# Minibinder mutations against a T9SS sorting domain protein, one mutant at a time

The target is the T9SS type A sorting domain-containing protein from Candidatus Poseidoniales.

Target sequence: MQNTNYLNILENEDHTPSEYSLLPAYPNPFNGLVNIPFAVPYQTNSKIIIFNVIGQKVNEISIEHFGTGKHTINWNGENELGHDVGSGIYFAQLDIEGARDFQKLVYLK

Starting binder sequence: EITVIANMLDDVVAKGGSPRSVQKMQNLLLSALQDLPSPQEALAVAKVIRKLFRSYVKRFRKRESDPKADKAFAAIERFLNKAISKLEEAIAAQ

Modelled complex:
Amino acid sequence: MQNTNYLNILENEDHTPSEYSLLPAYPNPFNGLVNIPFAVPYQTNSKIIIFNVIGQKVNEISIEHFGTGKHTINWNGENELGHDVGSGIYFAQLDIEGARDFQKLVYLK
Amino acid sequence: EITVIANMLDDVVAKGGSPRSVQKMQNLLLSALQDLPSPQEALAVAKVIRKLFRSYVKRFRKRESDPKADKAFAAIERFLNKAISKLEEAIAAQ
Repeated sequence: MQNTNYLNILENEDHTPSEYSLLPAYPNPFNGLVNIPFAVPYQTNSKIIIFNVIGQKVNEISIEHFGTGKHTINWNGENELGHDVGSGIYFAQLDIEGARDFQKLVYLK
Repeated sequence: EITVIANMLDDVVAKGGSPRSVQKMQNLLLSALQDLPSPQEALAVAKVIRKLFRSYVKRFRKRESDPKADKAFAAIERFLNKAISKLEEAIAAQ
């Protein structure tokens, strides 16, 4: 969707992302695979990190190859060794150039 | 160690301790605690989070003097203390 430029005097550009963000994950709760949508204003080195509810890292997923726009990656409830982390509450963290955003994930296998 | 709690607090500090950034962290933590299976498990997790929060604040204050950050930290500590108190009351009422 494109806004006309003649009204940009208010700097309303909601049609393209102006910053990195995480969008609501789905399904949430999930039992096998969760989709984690995100928005990037430009391509750069970046990742999504998964933490358990007490804050320990369990996995990370590179997103450095995505360009401007909205995209989706998924997570299957496994740690970096390919082992199931178990049912519980997790956080997804988008981390790029010091900017951060967070979403809660509910894993009910 | 680096935890997601420390990363959330770094984000609050980077945003100048704004009420919006504080409320976003509080809402995320509250949502996580509400979805745990029992008030006993939620209490255990909340106490771990509070310990990590206090450790972060102690380290932060050794490096910096920042009244906006201190105001945000006070709000987050009040939230954690209130959540723990409510969970203790819920357990006691069982």

Every structure and every binding effect below was computed from models, not measured at the bench, so read each one as a prediction.

## Helices 1 and 2 over F91 and F102

The first mutant changed A to G at position 32, in the binder's helix 2. A32 packed its small methyl group against the target's F91. Our model suggests that this mutation severely hinders recognition of the target, so A32 stayed. G32 could not be placed reliably. Glycine has no side chain to offer F91 and tends to loosen a helix, which probably explains the drop.

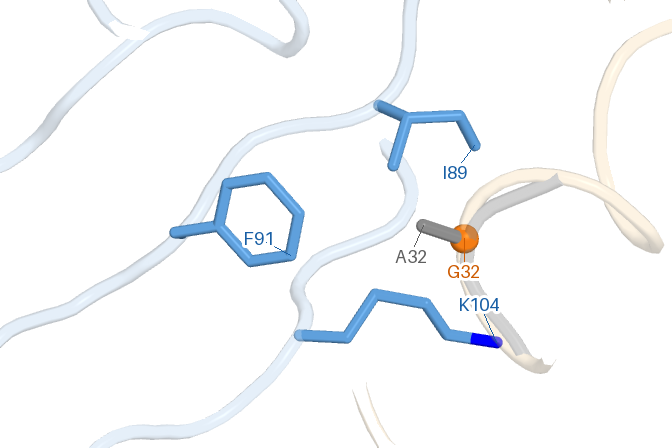
A to G at position 32, with the old side chain in gray, the new residue in orange and the target's I89, F91 and K104 in blue. The close-ups each come from a single predicted structure, whose polar contacts are dashed; only those that persist from model to model count as bonds in the text.

Next came V to Y at position 4, in helix 1. V4 sat against the target's F51, G55, F91 and F102, and its backbone hydrogen-bonded to the backbone of G55. All told, the Y4 variant was predicted to bind the target much more weakly, and V4 was kept. The tyrosine side chain picked up a hydrogen bond to the backbone of V53, but the F102 contact and the backbone bond to G55 were gone, and the binder's L28 no longer touched K104. The ring is probably too bulky for this spot.

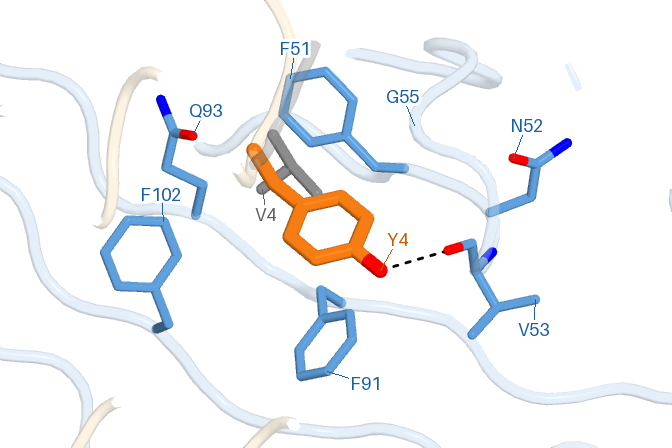
V to Y at position 4, shown with the target's F51, V53, G55, F91 and F102 among the residues drawn.

The following mutant replaced K with F at position 24, in helix 2. K24 formed a salt bridge with the target's D101. The F24 variant of the binder gained affinity in the model, by a clear margin, and F24 was carried into the working design. The new ring packed on F102 instead. Contact between two aromatic, nonpolar side chains seems to have been worth more here than the charge pair.

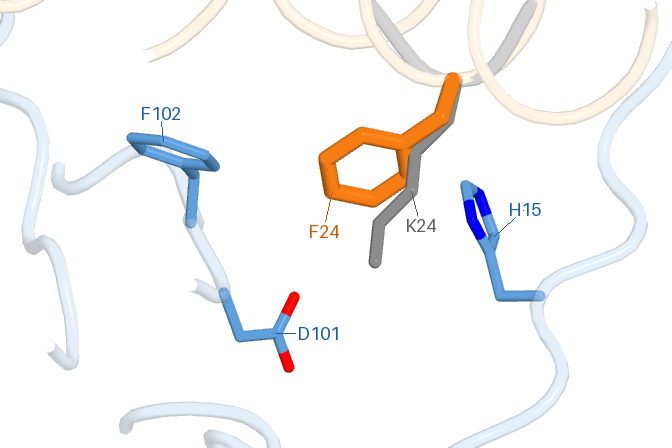
K to F at position 24, with the target's H15, D101 and F102.

On that background, L was changed to V at position 28, also in helix 2. L28 covered a good stretch of the target: F91, F102, Q103 and K104. The V28 variant was set against the working design, and its predicted binding was found to be far inferior, so L28 remained. The model gave valine no dependable position. It is shorter than leucine and probably can't cover the same surface.

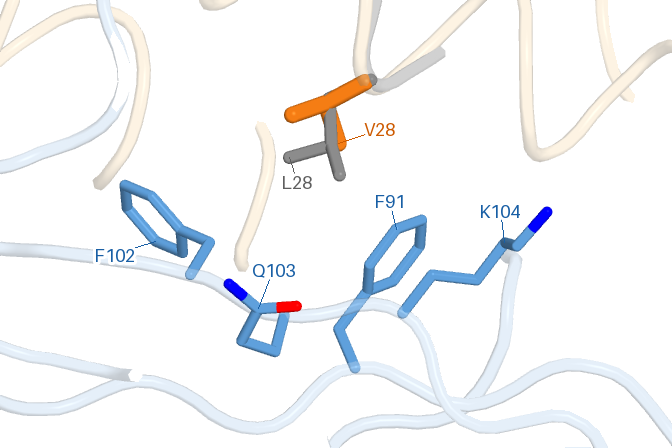
L to V at position 28, with the target's F91, F102, Q103 and K104.

Then D became E at position 10, in helix 1. D10 only grazed the target's R100. Our model suggests that this mutation enhances recognition of the target, clearly though not dramatically, and E10 joined F24 in the working design. Glutamate formed a salt bridge with R100. It carries the same charge as aspartate on a longer side chain, and the extra reach is the likely reason.

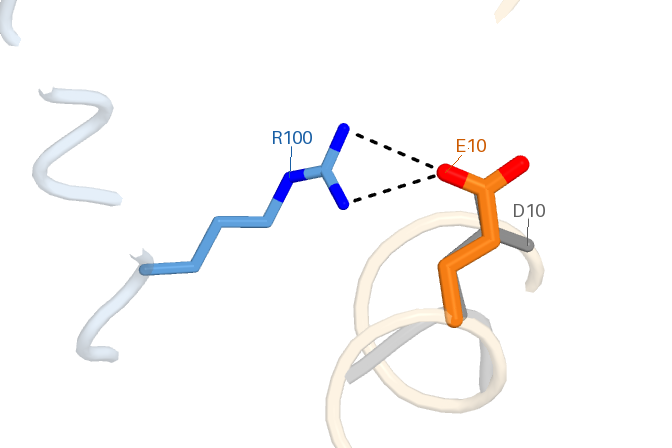
D to E at position 10, with the target's R100.

## Helix 1 by Q93 and R100, and the loop at position 36

A triple mutant combined M to I at position 8, D to N at position 11 and L to R at position 36. M8 and D11 are in helix 1, where M8 packed on the target's F91 and F102 and D11 on F102. L36, in the loop after helix 2, packed on I89. All told, the triple variant was predicted to bind the target much more weakly, and none of it was kept. None of the three new residues settled into a trustworthy position. Putting arginine's charge where leucine met I89 is one plausible culprit, but the mutations weren't separated.

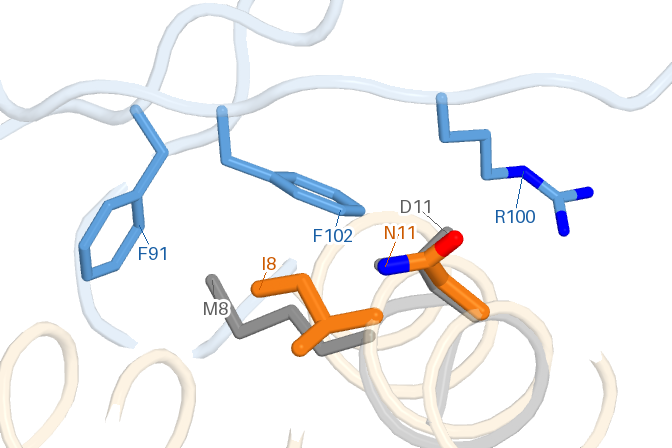
M to I at position 8 and D to N at position 11, with the target's F91, R100 and F102.

N to D at position 7, in helix 1, was tried alone. N7 hydrogen-bonded to the target's Q93 and packed on Q93, R100 and F102. The D7 variant of the binder lost a great deal of predicted affinity, and N7 stayed. Aspartate kept the packing and added a salt bridge with R100, but the bond to Q93 disappeared. Since E10 already paired with R100, a second acid there may have added little to offset that loss.

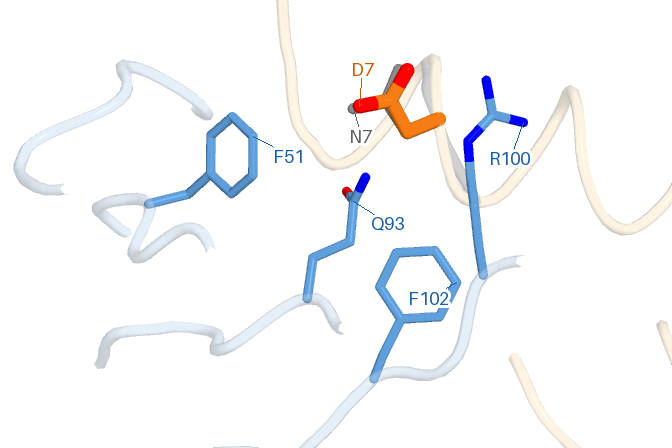
N to D at position 7, with the target's F51, Q93, R100 and F102.

Another triple mutant carried N to S at position 7, E to T at position 10 and L to I at position 36. In the working design these residues supplied the Q93 hydrogen bond, the R100 salt bridge and the I89 packing. The triple variant was set against the working design, and its predicted binding was found to be far inferior; all three changes were dropped. S7 kept its bond to Q93 but packed only on F102, T10 touched R100 without a salt bridge, and I36 made only glancing contacts. Losing the charge pair probably hurt, though the shares can't be divided.

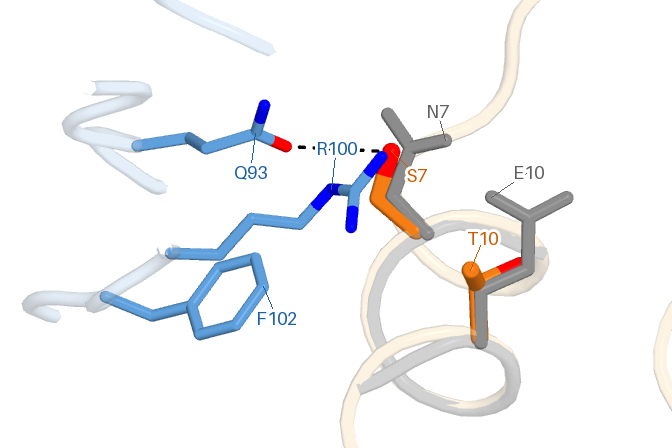
N to S at position 7 and E to T at position 10, with the target's Q93, R100 and F102.

Position 4 came up again, this time as V to M, with V4's contacts as described earlier. Our model suggests that this mutation hinders recognition of the target, a plain loss rather than a collapse, and V4 was retained. M4 itself kept every contact, including the backbone bond to G55. Its neighbors did not: N7 and D11 came off F102, and M8 came off F91. The longer side chain may have crowded them.

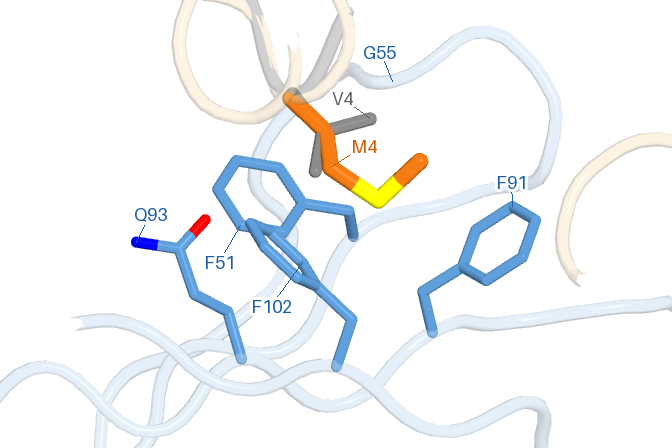
V to M at position 4, with the target's F51, G55, F91, Q93 and F102.

## Helix 2 beside D101 and F102

F was changed to Y at position 24, where F24 packed on the target's F102. All told, the Y24 variant was predicted to bind the target much more weakly, so F24 stayed. On paper the tyrosine looked busy, with hydrogen bonds to D101 and to the backbone of F102 while still packing on F102. However, L28 lost its contacts with Q103 and K104. The added polar hydroxyl may cost more here than its new bonds return.

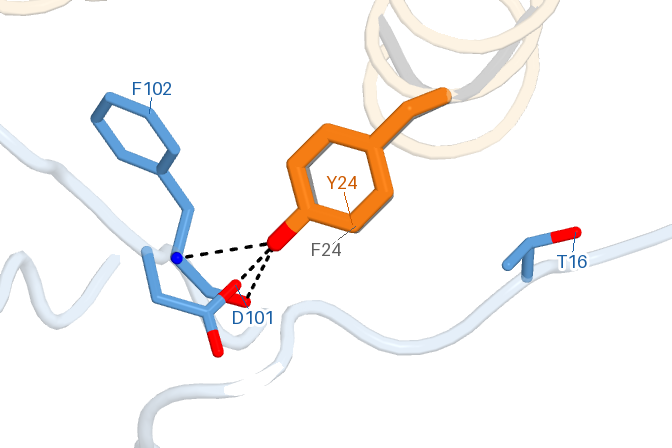
F to Y at position 24, with the target's T16, D101 and F102.

The same position then went from F to K, the residue it had at the start. The K24 variant of the binder lost a great deal of predicted affinity, and F24 held its place. The salt bridge with D101 came back and the packing on F102 went away. That fits the earlier swap: the charge pair doesn't seem to make up for the aromatic contact.

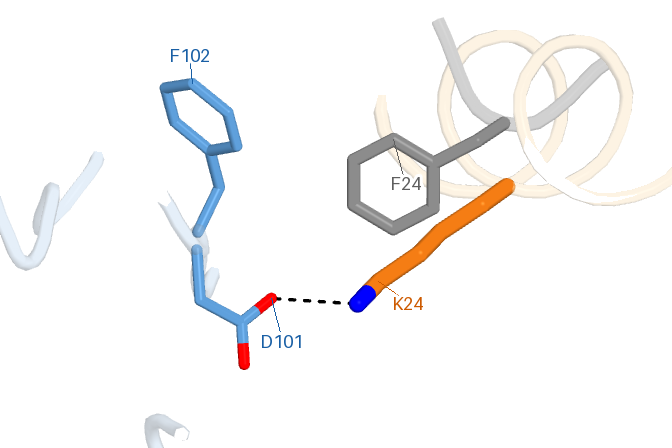
F to K at position 24, with the target's D101 and F102.

F to K at position 24 was also tested together with V to I at position 48, in helix 3, and K to E at position 82, in helix 4. V48 packed on the target's I54, while K82 had no steady contact with the target. This triple variant was set against the working design, and its predicted binding was found to be inferior, though not by as much as with K24 alone; it was not carried forward. K24 again traded F102 for D101, I48 still packed on I54, and E82 touched nothing steadily. Losing the ring is the likeliest cost, and the contacts don't show what softened it.

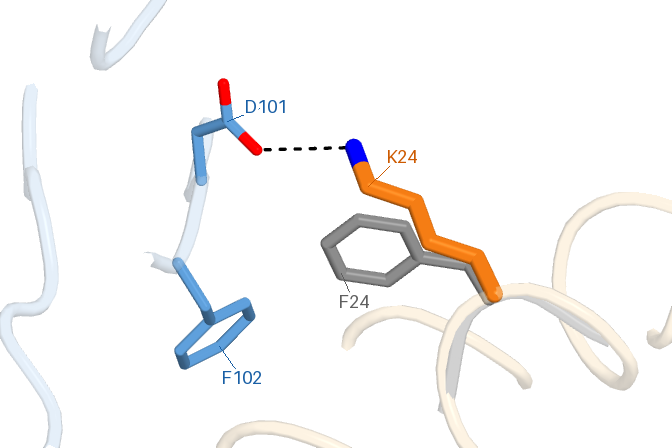
F to K at position 24 in the triple mutant, with the target's D101 and F102.

## Leucine 28, and helix 3 near I54

L to D at position 28 put an acid where leucine packed on the target's F91, F102, Q103 and K104. Our model suggests that this mutation severely hinders recognition of the target, and L28 stayed. D28 had no reliable position. A short, charged side chain is a poor match for two phenylalanines, even with K104 nearby.

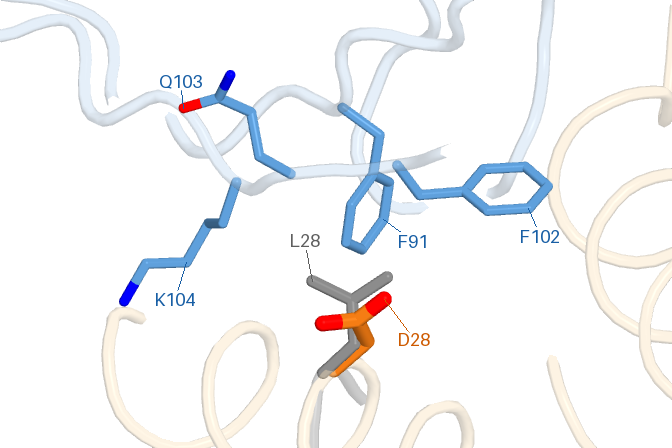
L to D at position 28, with the target's F91, F102, Q103 and K104.

The next mutant changed L to R at position 52, in helix 3, where L52 just brushed the target's I54. All told, the R52 variant was predicted to bind the target much more weakly, and it was dropped. The arginine could not be placed with any certainty. A large charged side chain probably doesn't suit the nonpolar surroundings of I54.

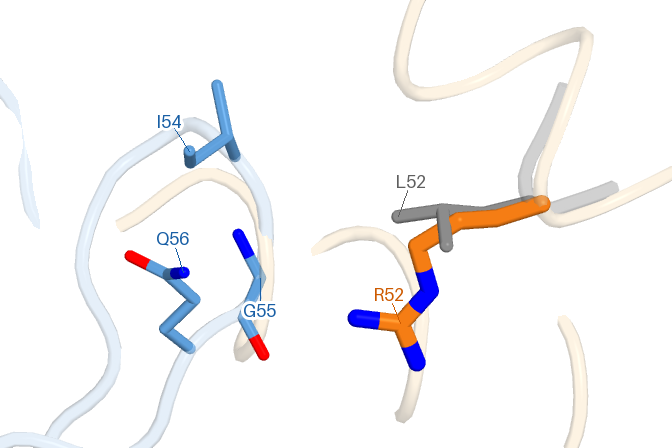
L to R at position 52, with the target's I54, G55 and Q56.

V to M at position 48 followed, again where V48 packed on I54. The M48 variant of the binder lost a great deal of predicted affinity, so V48 remained. Methionine still packed on I54, so the contacts don't explain the size of the loss. Its longer, more flexible side chain may simply fit less well.

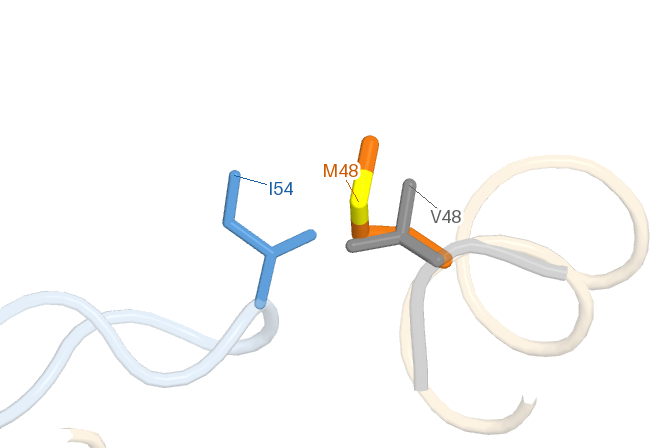
V to M at position 48, with the target's I54.

## The N-terminal loop, helix 1 and helix 3 around the strands

This triple mutant introduced I to Y at position 2, D to W at position 11 and I to W at position 49. I2, in the N-terminal loop, only skimmed the target's F51 and G55; D11 packed on F102; I49, in helix 3, hardly met V53. The triple variant was set against the working design, and its predicted binding was found to be clearly superior, so all three mutations were carried forward. Y2 packed on I49 and F51 of the target. W11 packed on R100 and F102 and hydrogen-bonded to the backbone of R100. W49 packed on F91 and hydrogen-bonded to the backbone of V53. Larger aromatic side chains probably covered more of the target, but this mutant can't say which one mattered most.

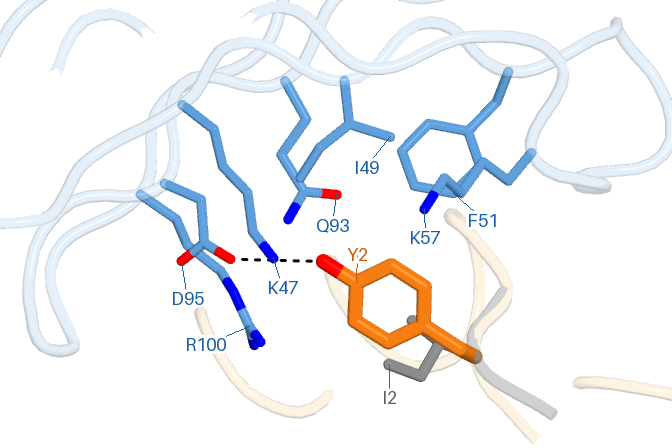
I to Y at position 2, with the target's I49, F51, K57 and R100 among the residues drawn.

## Outer helix 2, I54 and R100

L to N at position 30, Q to R at position 34 and V to T at position 48 were made together. In helix 2, L30 had no steady contact with the target and Q34 only grazed M1 and Q2; V48 packed on I54. Our model suggests that this combination does not noticeably affect recognition of the target, and the working design was left unchanged. T48 still packed on I54, while N30 and R34 made no steady contact. Threonine is close to valine in size, which may be why it was tolerated, but the modeled pose also shifted, so that reading is tentative.

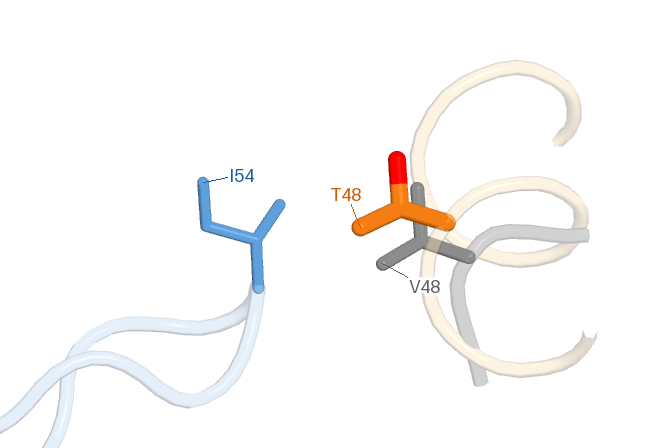
V to T at position 48, with the target's I54.

S to Q at position 31, in helix 2, altered a residue that hydrogen-bonded to the target's K104 and packed on it. All told, the Q31 variant was predicted to bind the target no differently, and S31 was kept. Glutamine lost the hydrogen bond but still packed on K104, so its larger side chain may have compensated.

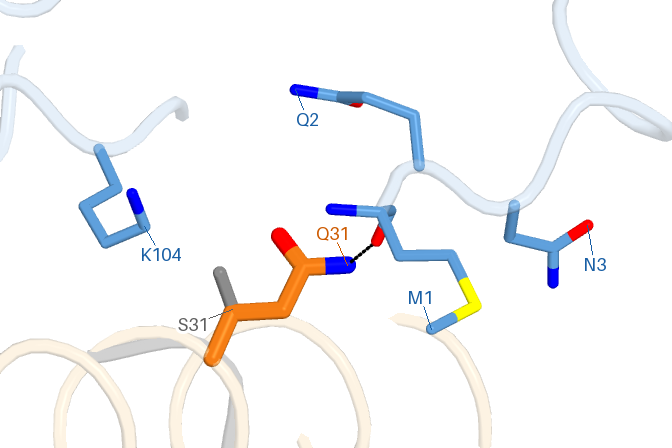
S to Q at position 31, with the target's M1, Q2, N3 and K104.

The last mutant returned position 11 from W to D, giving up the tryptophan's hydrogen bond to the backbone of R100. The D11 variant of the binder kept its predicted affinity, and the working design stood with W11. Aspartate still packed on R100 and F102, which may be enough at this position. W11 therefore doesn't appear to account for the triple mutant's gain by itself.

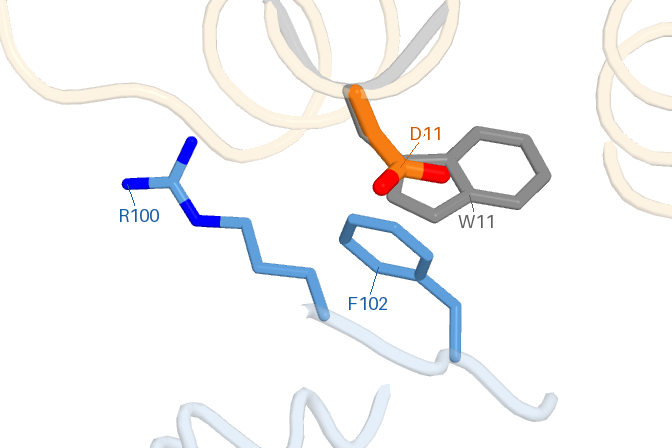
W to D at position 11, with the target's R100 and F102.

## The final design

The best design overall was the working design with Y2, E10, W11, F24 and W49, predicted to bind far better than the starting binder.

Final binder sequence: EYTVIANMLEWVVAKGGSPRSVQFMQNLLLSALQDLPSPQEALAVAKVWRKLFRSYVKRFRKRESDPKADKAFAAIERFLNKAISKLEEAIAAQ

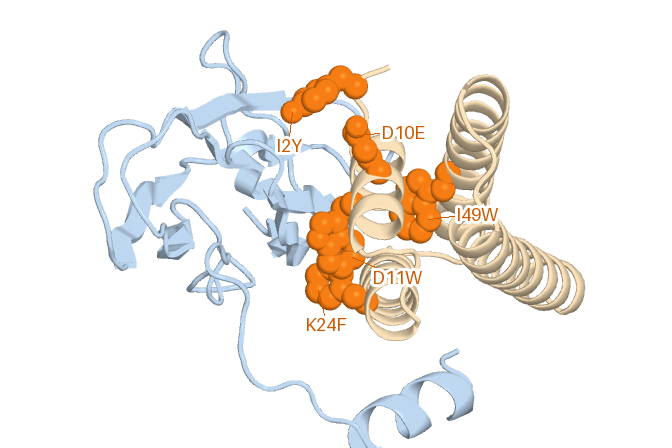
The whole final complex, with the target in pale blue, the binder in pale orange and the side chains that differ from the start as orange spheres.

## What this target wants from a binder

The predictions favor a nonpolar, closely fitted center over the target's F91 and F102. Position 28 wants leucine: valine and aspartate both fared far worse. Position 32 wants alanine rather than glycine, and position 4 wants valine, since methionine cost something and tyrosine much more. Position 24 wants phenylalanine. Neither lysine's salt bridge with D101 nor tyrosine's extra hydrogen bonds made up for it.

Polar groups appear to pay at the edge. Glutamate at position 10 reaches R100, and asparagine at position 7 suits Q93 better than aspartate does. Position 31 accepts serine or glutamine beside K104, and position 11 accepts tryptophan or aspartate.

Near I54, keep valine at 48 rather than methionine, and avoid arginine at 52. Threonine at 48 was tolerated, but only as part of a group. Aromatic residues at 2 and 49 look favorable, though they were never tested apart. M8 and L36 were changed only in combinations that did badly, so their own weight is unsettled, and D35, which pairs with K104 in the model, was never varied.

The general caution is that an added hydrogen bond or salt bridge did not reliably improve the prediction. Protect the nonpolar packing first, then add charge where it can reach a partner.